Side-chain substitutions in a minibinder against a bacterial antitoxin protein

The target was a ribbon-helix-helix domain protein from Eubacteriales, annotated as the antitoxin component of a toxin-antitoxin system. The site was a largely helical patch near its amino terminus.

Target sequence: MTGRNIARYMRLDRLIPELKDAVDKGTLAMVAAVDLSYLNVKMQKLIQQVAEAEGKKLKSKQALELRKMGKEITKEGIESVLVGKERKKPQSVSAKLPVELYEKYFAQTDAGAVQEILEKALEGYFGKEAAGVWQGRS

The starting design was an 84-residue minibinder with this sequence: SNAADMAYGTVKLILKEKKAAPGKPLSKIARLWIDNLLEMLRNSKDGGSKRFRRARRILRKLKKSKSPKERIRLLEEALEILAQ

Predicted complex (target, then binder):
Amino acid sequence: MTGRNIARYMRLDRLIPELKDAVDKGTLAMVAAVDLSYLNVKMQKLIQQVAEAEGKKLKSKQALELRKMGKEITKEGIESVLVGKERKKPQSVSAKLPVELYEKYFAQTDAGAVQEILEKALEGYFGKEAAGVWQGRS
Amino acid sequence: SNAADMAYGTVKLILKEKKAAPGKPLSKIARLWIDNLLEMLRNSKDGGSKRFRRARRILRKLKKSKSPKERIRLLEEALEILAQ
């Protein structure tokens, strides 16, 4: 497998000078650099610029994610990958409801409508007034 | 052979890098390439050949060299051997 190994690392020649320098300085892992080498020059430049602006070292999983994005890479996508992995707010959370409570309120409800009902209920309970104002309705 | 062709291309790239910046040490990428070439040439069908033994000897000497002129000379010598 030595020949395949050398062919894999020969891809590092396709890196823009800034990314080659990052490999030499140790701020970009070899494995990550190989994944970035599959991206065109325009995408490599954009990734380098965003990483530099964010003050972030690109990690191996992040490089793989960017490679998978391919032609769909955007500045926003790169920022999401670099920042979101470490400080990402979840898009959703899960809470467990007792079965009896679910059946009481949602047994007759279409699954697609449950989120809308919850949004309305939470708005009613918390209101759009100043945070913490509760009306005491049961 | 396929091994000799891959080694030739790789050494040519390293030579280009060193001609552009002769005073700098071998980059981490170049060192990685050399290590992989040494393994590939040793494990190939022709690994016992005089040509491949000489090429490997030159590549090992290249890794130890601190002289910019010597590095370029060794790279050029390796190309010559691998082109045979």

On the target, Ile6, Tyr9, Met10, Leu12, Val23 and Met30 offered nonpolar surface, with the charged Asp13, Lys20 and Asp24 alongside. The binder met the site with two helices, the first carrying Met6, Thr10 and Leu13, and the second Lys28, Ile29, Leu32, Trp33, Asn36, Leu37, Glu39 and Met40.

All structures and outcomes described here were computed by prediction, and none was confirmed by experiment. Each candidate carried one substitution and was compared with the template, meaning the best design up to that point.

The first candidate, I29Q in the second helix, was a poorer predicted binder than the starting design. The binder's Ile29 had rested against Leu12, Lys20 and Val23 of the target, whereas the glutamine variant could not be placed with confidence. A polar amide was probably ill suited to a surface formed by two aliphatic residues and the stem of a lysine.

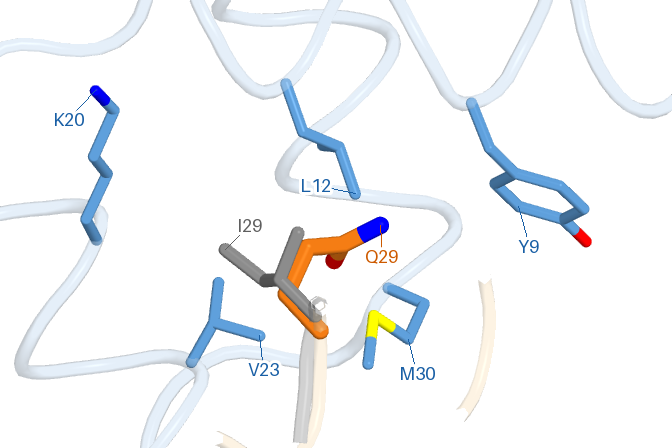
I29Q laid onto the template's pose near target Leu12, Lys20 and Val23, with the old side chain in gray, the new one in orange and target residues in blue. Throughout, dashed lines are the polar contacts of just the one model drawn; some don't hold up in repeat predictions, and the text doesn't count them.

With N36L, further along the same helix, predicted affinity rose. The binder's Asn36 had touched only target Ile6, while leucine reached both Ile6 and Tyr9. Exchanging an amide for a hydrocarbon of similar size plausibly covered these residues without the cost of stripping water from a polar group. This candidate became the template.

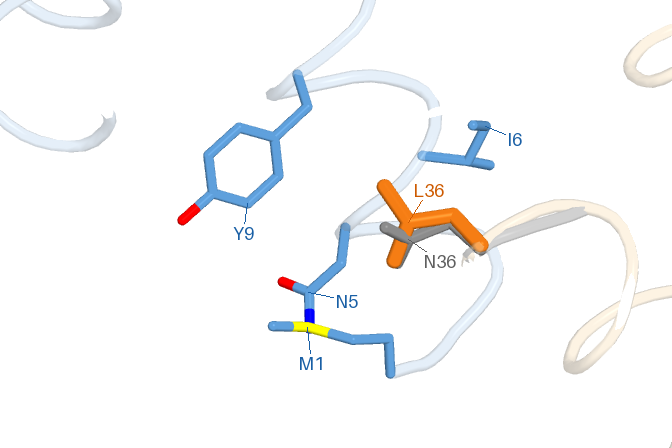
N36L beside target Met1, Asn5, Ile6 and Tyr9.

L32I was predicted to be severely damaging. Leu32, in the binder's second helix, had lain against target Tyr9 and Met30, and with isoleucine no reliable binding arrangement emerged. The two residues are isomers, so shape was the likely cause: isoleucine branches next to the backbone and may not fill the same space.

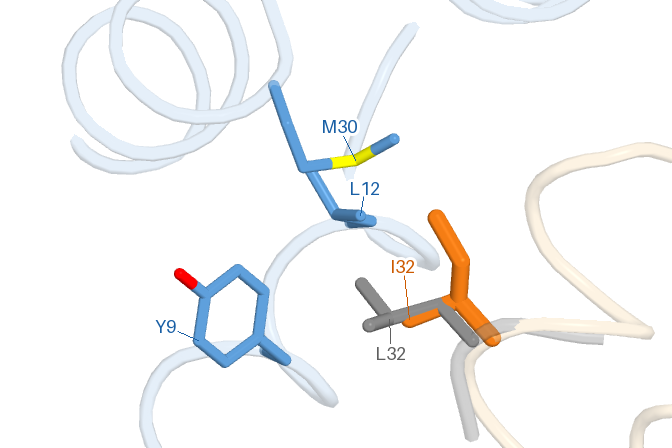
L32I with target Tyr9, Leu12 and Met30.

The same exchange at another position, L37I, was predicted to be tolerated, with essentially no change. The binder's Leu37 had leaned on target Ile6, which isoleucine only grazed. That contact apparently contributed little, and the template kept its leucine.

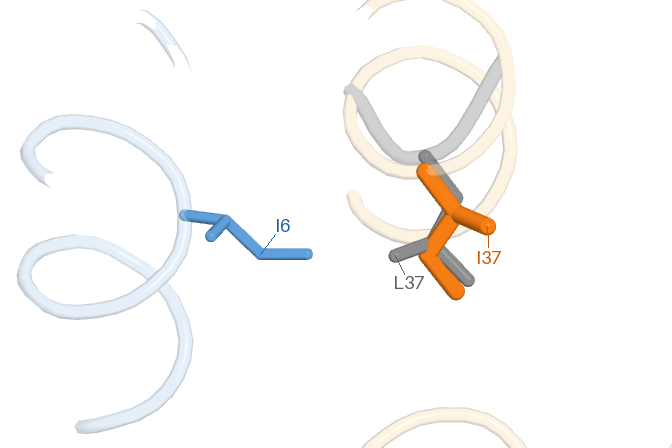
L37I next to target Ile6.

Computed binding went up with L37A. Alanine gave up the contact with target Ile6 and made no lasting one of its own, but the interface shifted elsewhere. The binder's Leu13 gained target Met10, its Lys16 formed a salt bridge with target Asp13, and its Lys28 reached target Val23, while its Leu36 lost Ile6. Removing bulk may have let the helices settle differently on the site, which the equally large isoleucine would not have allowed. L37A joined N36L in the template.

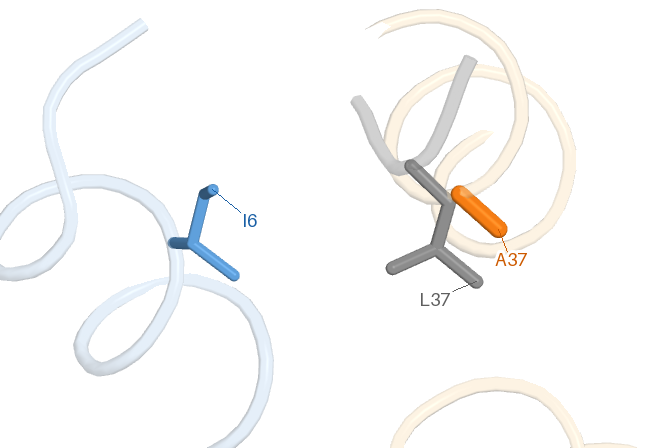
L37A next to target Ile6.

L13K, in the first helix, made predicted affinity fall sharply. The binder's Leu13 had covered target Met10 and Asp13. Lysine formed a salt bridge with Asp13, but the one from the binder's Lys16 disappeared, as did the contacts of binder Met6 with target Ile6 and binder Thr10 with target Met10. The new ion pair seems merely to have replaced an existing one, at the expense of nonpolar packing.

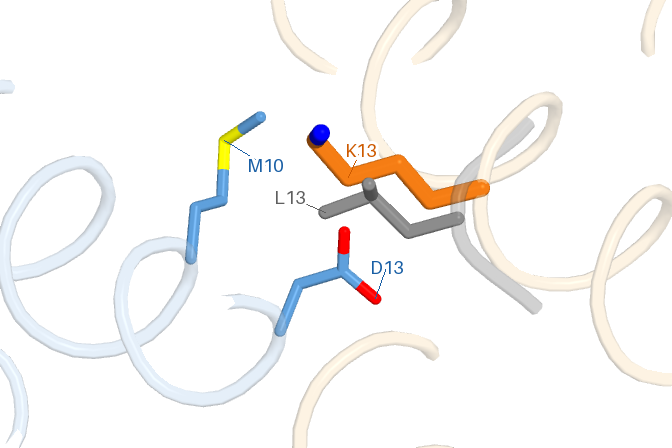
L13K with target Met10 and Asp13.

The W33F candidate was a poorer predicted binder. In the template, Trp33 of the second helix donated a hydrogen bond to the backbone of target Tyr9 and lay against Leu12 and Asp13. Phenylalanine touched target Met10 and Asp13 but had no ring nitrogen to make that bond. The binder's Thr10 and Leu13 also lost Met10, and its Lys16 lost the salt bridge, suggesting that the indole helped position the neighbouring helix too.

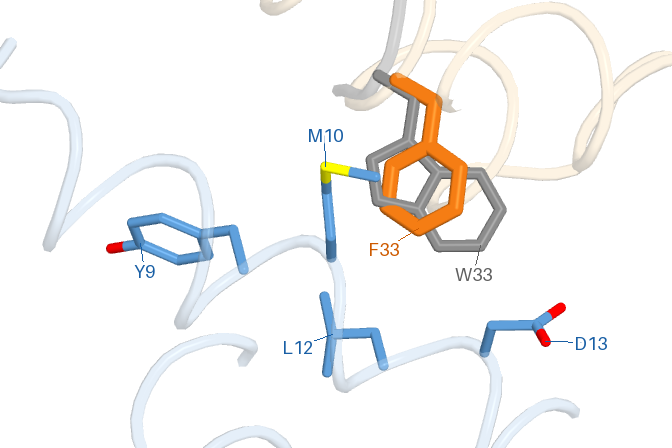
W33F among target Tyr9, Met10, Leu12 and Asp13.

Computed binding went down steeply with K28H. Lys28, early in the binder's second helix, had contacted target Val23 and Asp24 and made a backbone hydrogen bond to Asp24. Histidine kept all of this and added target Met30, while binder Leu36 regained target Ile6. The contacts did not explain the loss.

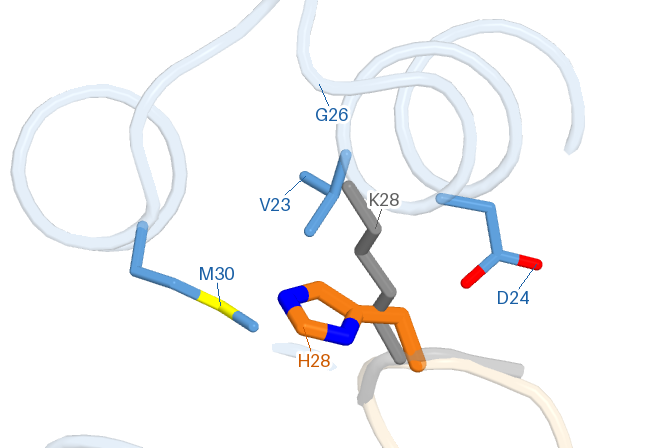
K28H with target Val23, Asp24, Gly26 and Met30.

E39R left predicted affinity about where it was. The binder's Glu39, toward the far end of the second helix, had only brushed target Met1, and arginine lay against it more fully. Indifference to a charge reversal suggested a peripheral, solvent-exposed position. The substitution was not carried forward.

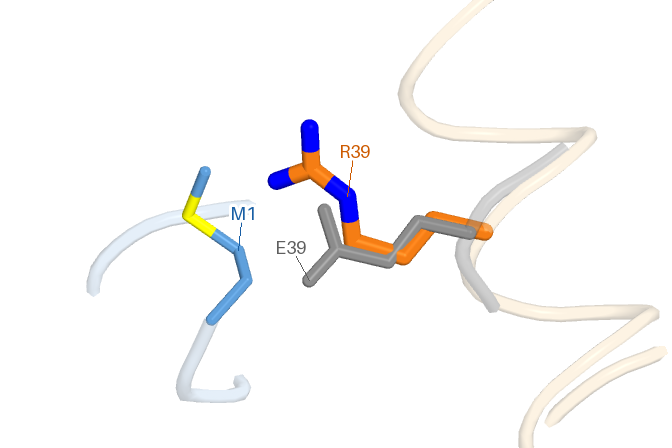
E39R beside target Met1.

K28N was predicted to be strongly damaging. Asparagine retained the backbone hydrogen bond and contact with target Asp24 and added a hydrogen bond to that residue's backbone, and binder Leu36 again picked up target Ile6. The contact with target Val23 was lost, but histidine had kept it and also fared badly. Both replacements lacked lysine's long, flexible, positively charged side chain, which may have mattered beside the acidic Asp24.

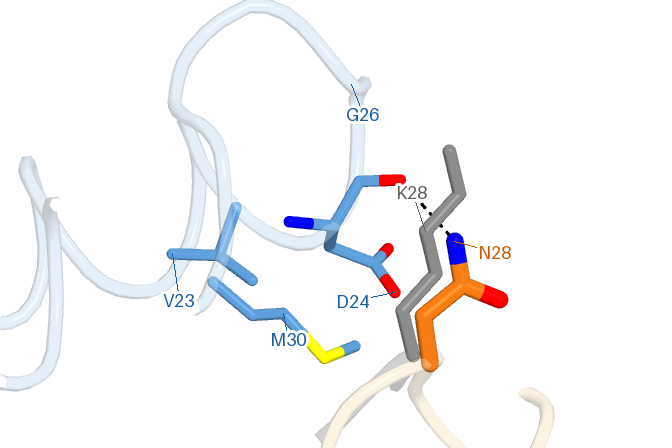
K28N with target Val23, Asp24, Gly26 and Met30.

W33M gave a much poorer predicted binder. Where the binder's tryptophan had bonded to the backbone of target Tyr9 and covered Leu12 and Asp13, methionine yielded no trustworthy model of the complex. Taken with the smaller loss for phenylalanine, this suggested that both a broad aromatic ring and its hydrogen-bond donor were useful here.

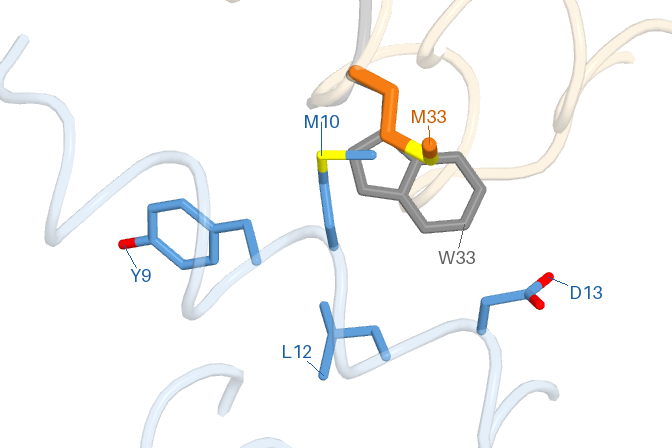
W33M among target Tyr9, Met10, Leu12 and Asp13.

Predicted affinity fell a long way with I29V. Valine, one carbon shorter than isoleucine, kept target Leu12 but no longer reached Lys20 or Val23, and binder Thr10 lost target Met10. Nonpolar character alone appeared insufficient if the side chain could not span this patch.

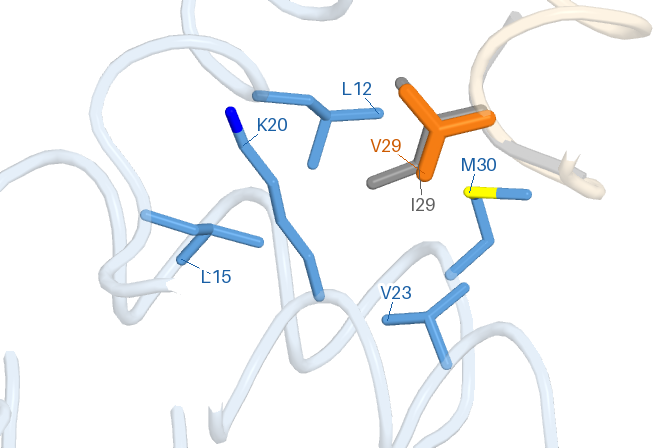
I29V with target Leu12, Leu15, Lys20, Val23 and Met30.

For L36W, computed binding went far down. The template's Leu36 sat against target Met1 and Tyr9, and the tryptophan variant had no dependable docked position. Since leucine had improved on asparagine, the likely preference was for a medium-sized nonpolar residue, with too little room for an indole.

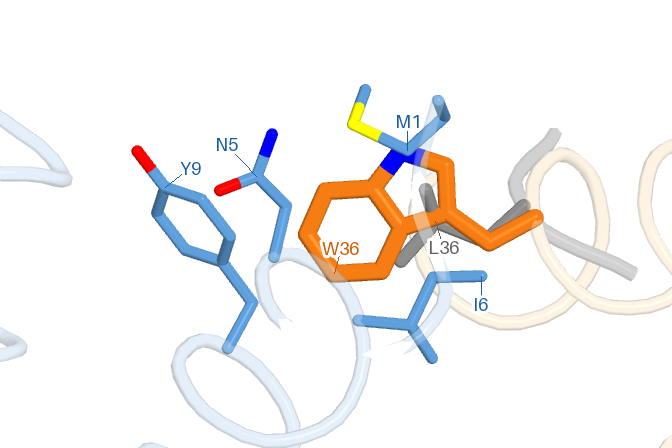
L36W beside target Met1, Asn5, Ile6 and Tyr9.

I29E was predicted to be highly damaging. The isoleucine's contacts with target Leu12, Lys20 and Val23 gave way to a complex too uncertain to interpret. Glutamate could in principle pair with Lys20, but the cost of burying a carboxylate among nonpolar side chains probably outweighed any such attraction.

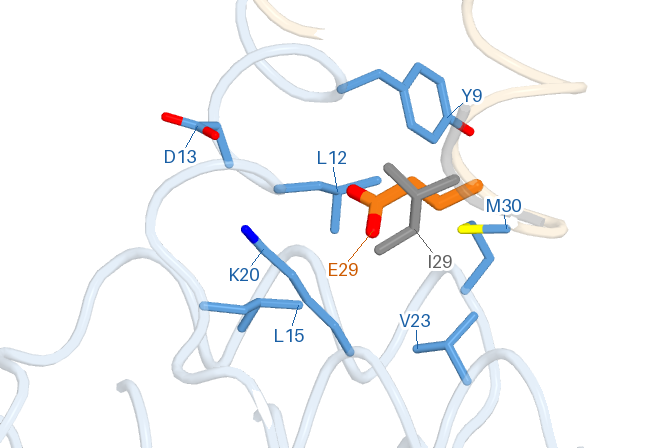
I29E laid onto the template's pose near target Leu12, Asp13, Lys20, Val23 and Met30.

The I29F candidate was a far poorer predicted binder. Phenylalanine preserved the nonpolar character that had faced target Leu12, Lys20 and Val23, yet the binder could not be confidently positioned. The rigid ring was presumably too bulky. With polar, charged, smaller and larger replacements all disfavored, this position seemed to depend on both shape and chemistry.

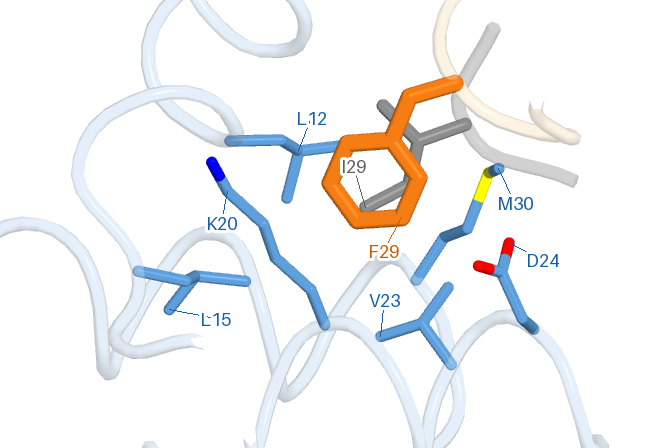
I29F with target Leu12, Lys20, Val23, Asp24 and Met30.

T10L, in the first helix, was predicted to be strongly advantageous. The binder's Thr10 had touched only target Met10, while leucine spanned Ile6 and Met10. Binder Leu36 also recovered target Ile6, and binder Ile29 exchanged target Val23 for Met30. The longer nonpolar side chain probably joined the two helices' contacts into a more continuous patch, and leucine's greater helix propensity may have helped. T10L was added to the template.

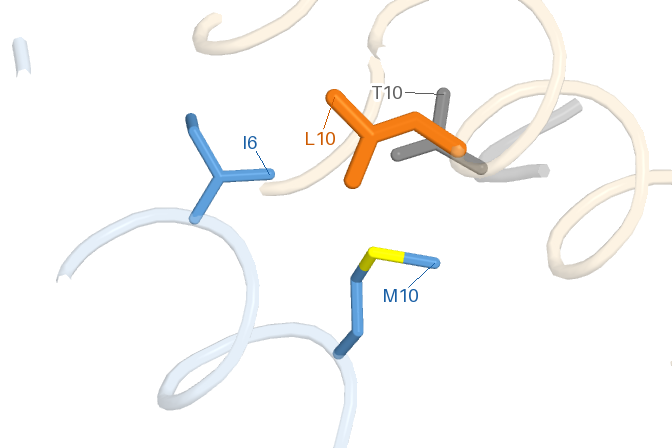
T10L with target Ile6 and Met10.

With K16Y, predicted affinity fell substantially. Lys16, in the binder's first helix, had lain against target Asp13 and formed a salt bridge with it. Tyrosine made no persistent contact with the target, and binder Ile29 lost target Met30. The simplest reading was that a neutral ring could not stand in for the charge pair.

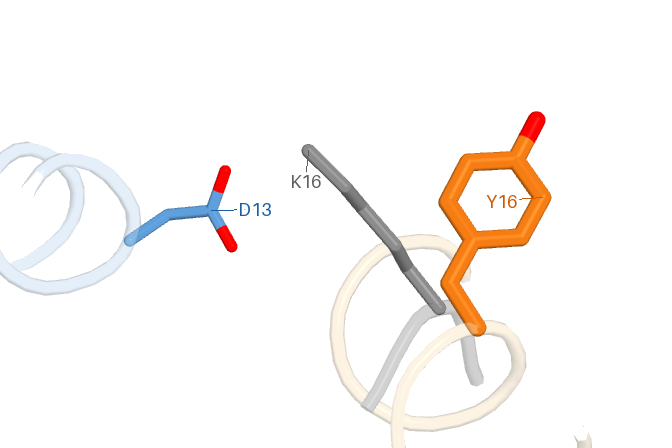
K16Y near target Asp13.

L13W sent computed binding sharply down. The binder's Leu13 had fitted against target Met10 and Asp13, and no convincing complex was obtained with tryptophan. The indole may have crowded a region already shared with the binder's Lys16 and Trp33. Together with the lysine result, this pointed to a nonpolar side chain of moderate size.

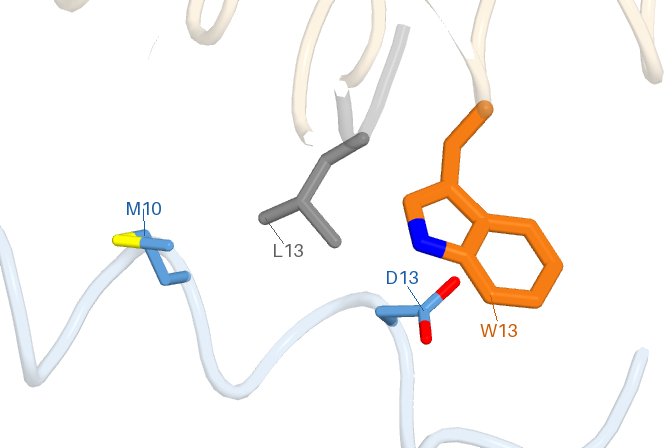
L13W with target Met10 and Asp13.

The best design of the series was the T10L candidate, which also carried N36L and L37A. It was a far better predicted binder than the starting design, and its interface was modelled with confidence.

Final sequence: SNAADMAYGLVKLILKEKKAAPGKPLSKIARLWIDLALEMLRNSKDGGSKRFRRARRILRKLKKSKSPKERIRLLEEALEILAQ

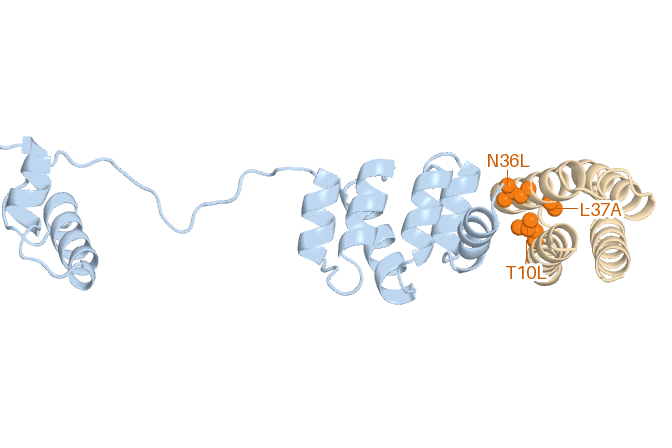
The whole final complex, with the target in pale blue, the binder in pale orange and the side chains changed by T10L, N36L and L37A as orange spheres.

Overall, the predictions favored a closely fitted nonpolar face on two helices, flanked by lysines. On the binder's first helix, they favored leucine at position 10 over target Ile6 and Met10, leucine at 13 over Met10 and Asp13, and lysine at 16 to pair with Asp13. On the second, they favored lysine at 28 beside target Val23 and Asp24, isoleucine at 29 against Leu12, Lys20 and Met30, and leucine at 32 against Tyr9 and Met30. Tryptophan at 33 supplied a hydrogen bond to the target's Tyr9 backbone, and leucine at 36 covered Met1, Ile6 and Tyr9.

Binder position 37 did best with a small alanine that stayed clear of the target, and position 39 accepted either charge. The binder's Met6 and Met40 touched the target but were never varied. The changes to avoid, according to the predictions, were polar or charged residues at binder positions 10, 13, 29 and 36, large aromatic rings at 13, 29 and 36, and loss of Trp33 or either lysine. Even conservative changes of shape at 29 and 32 carried a large cost in predicted affinity.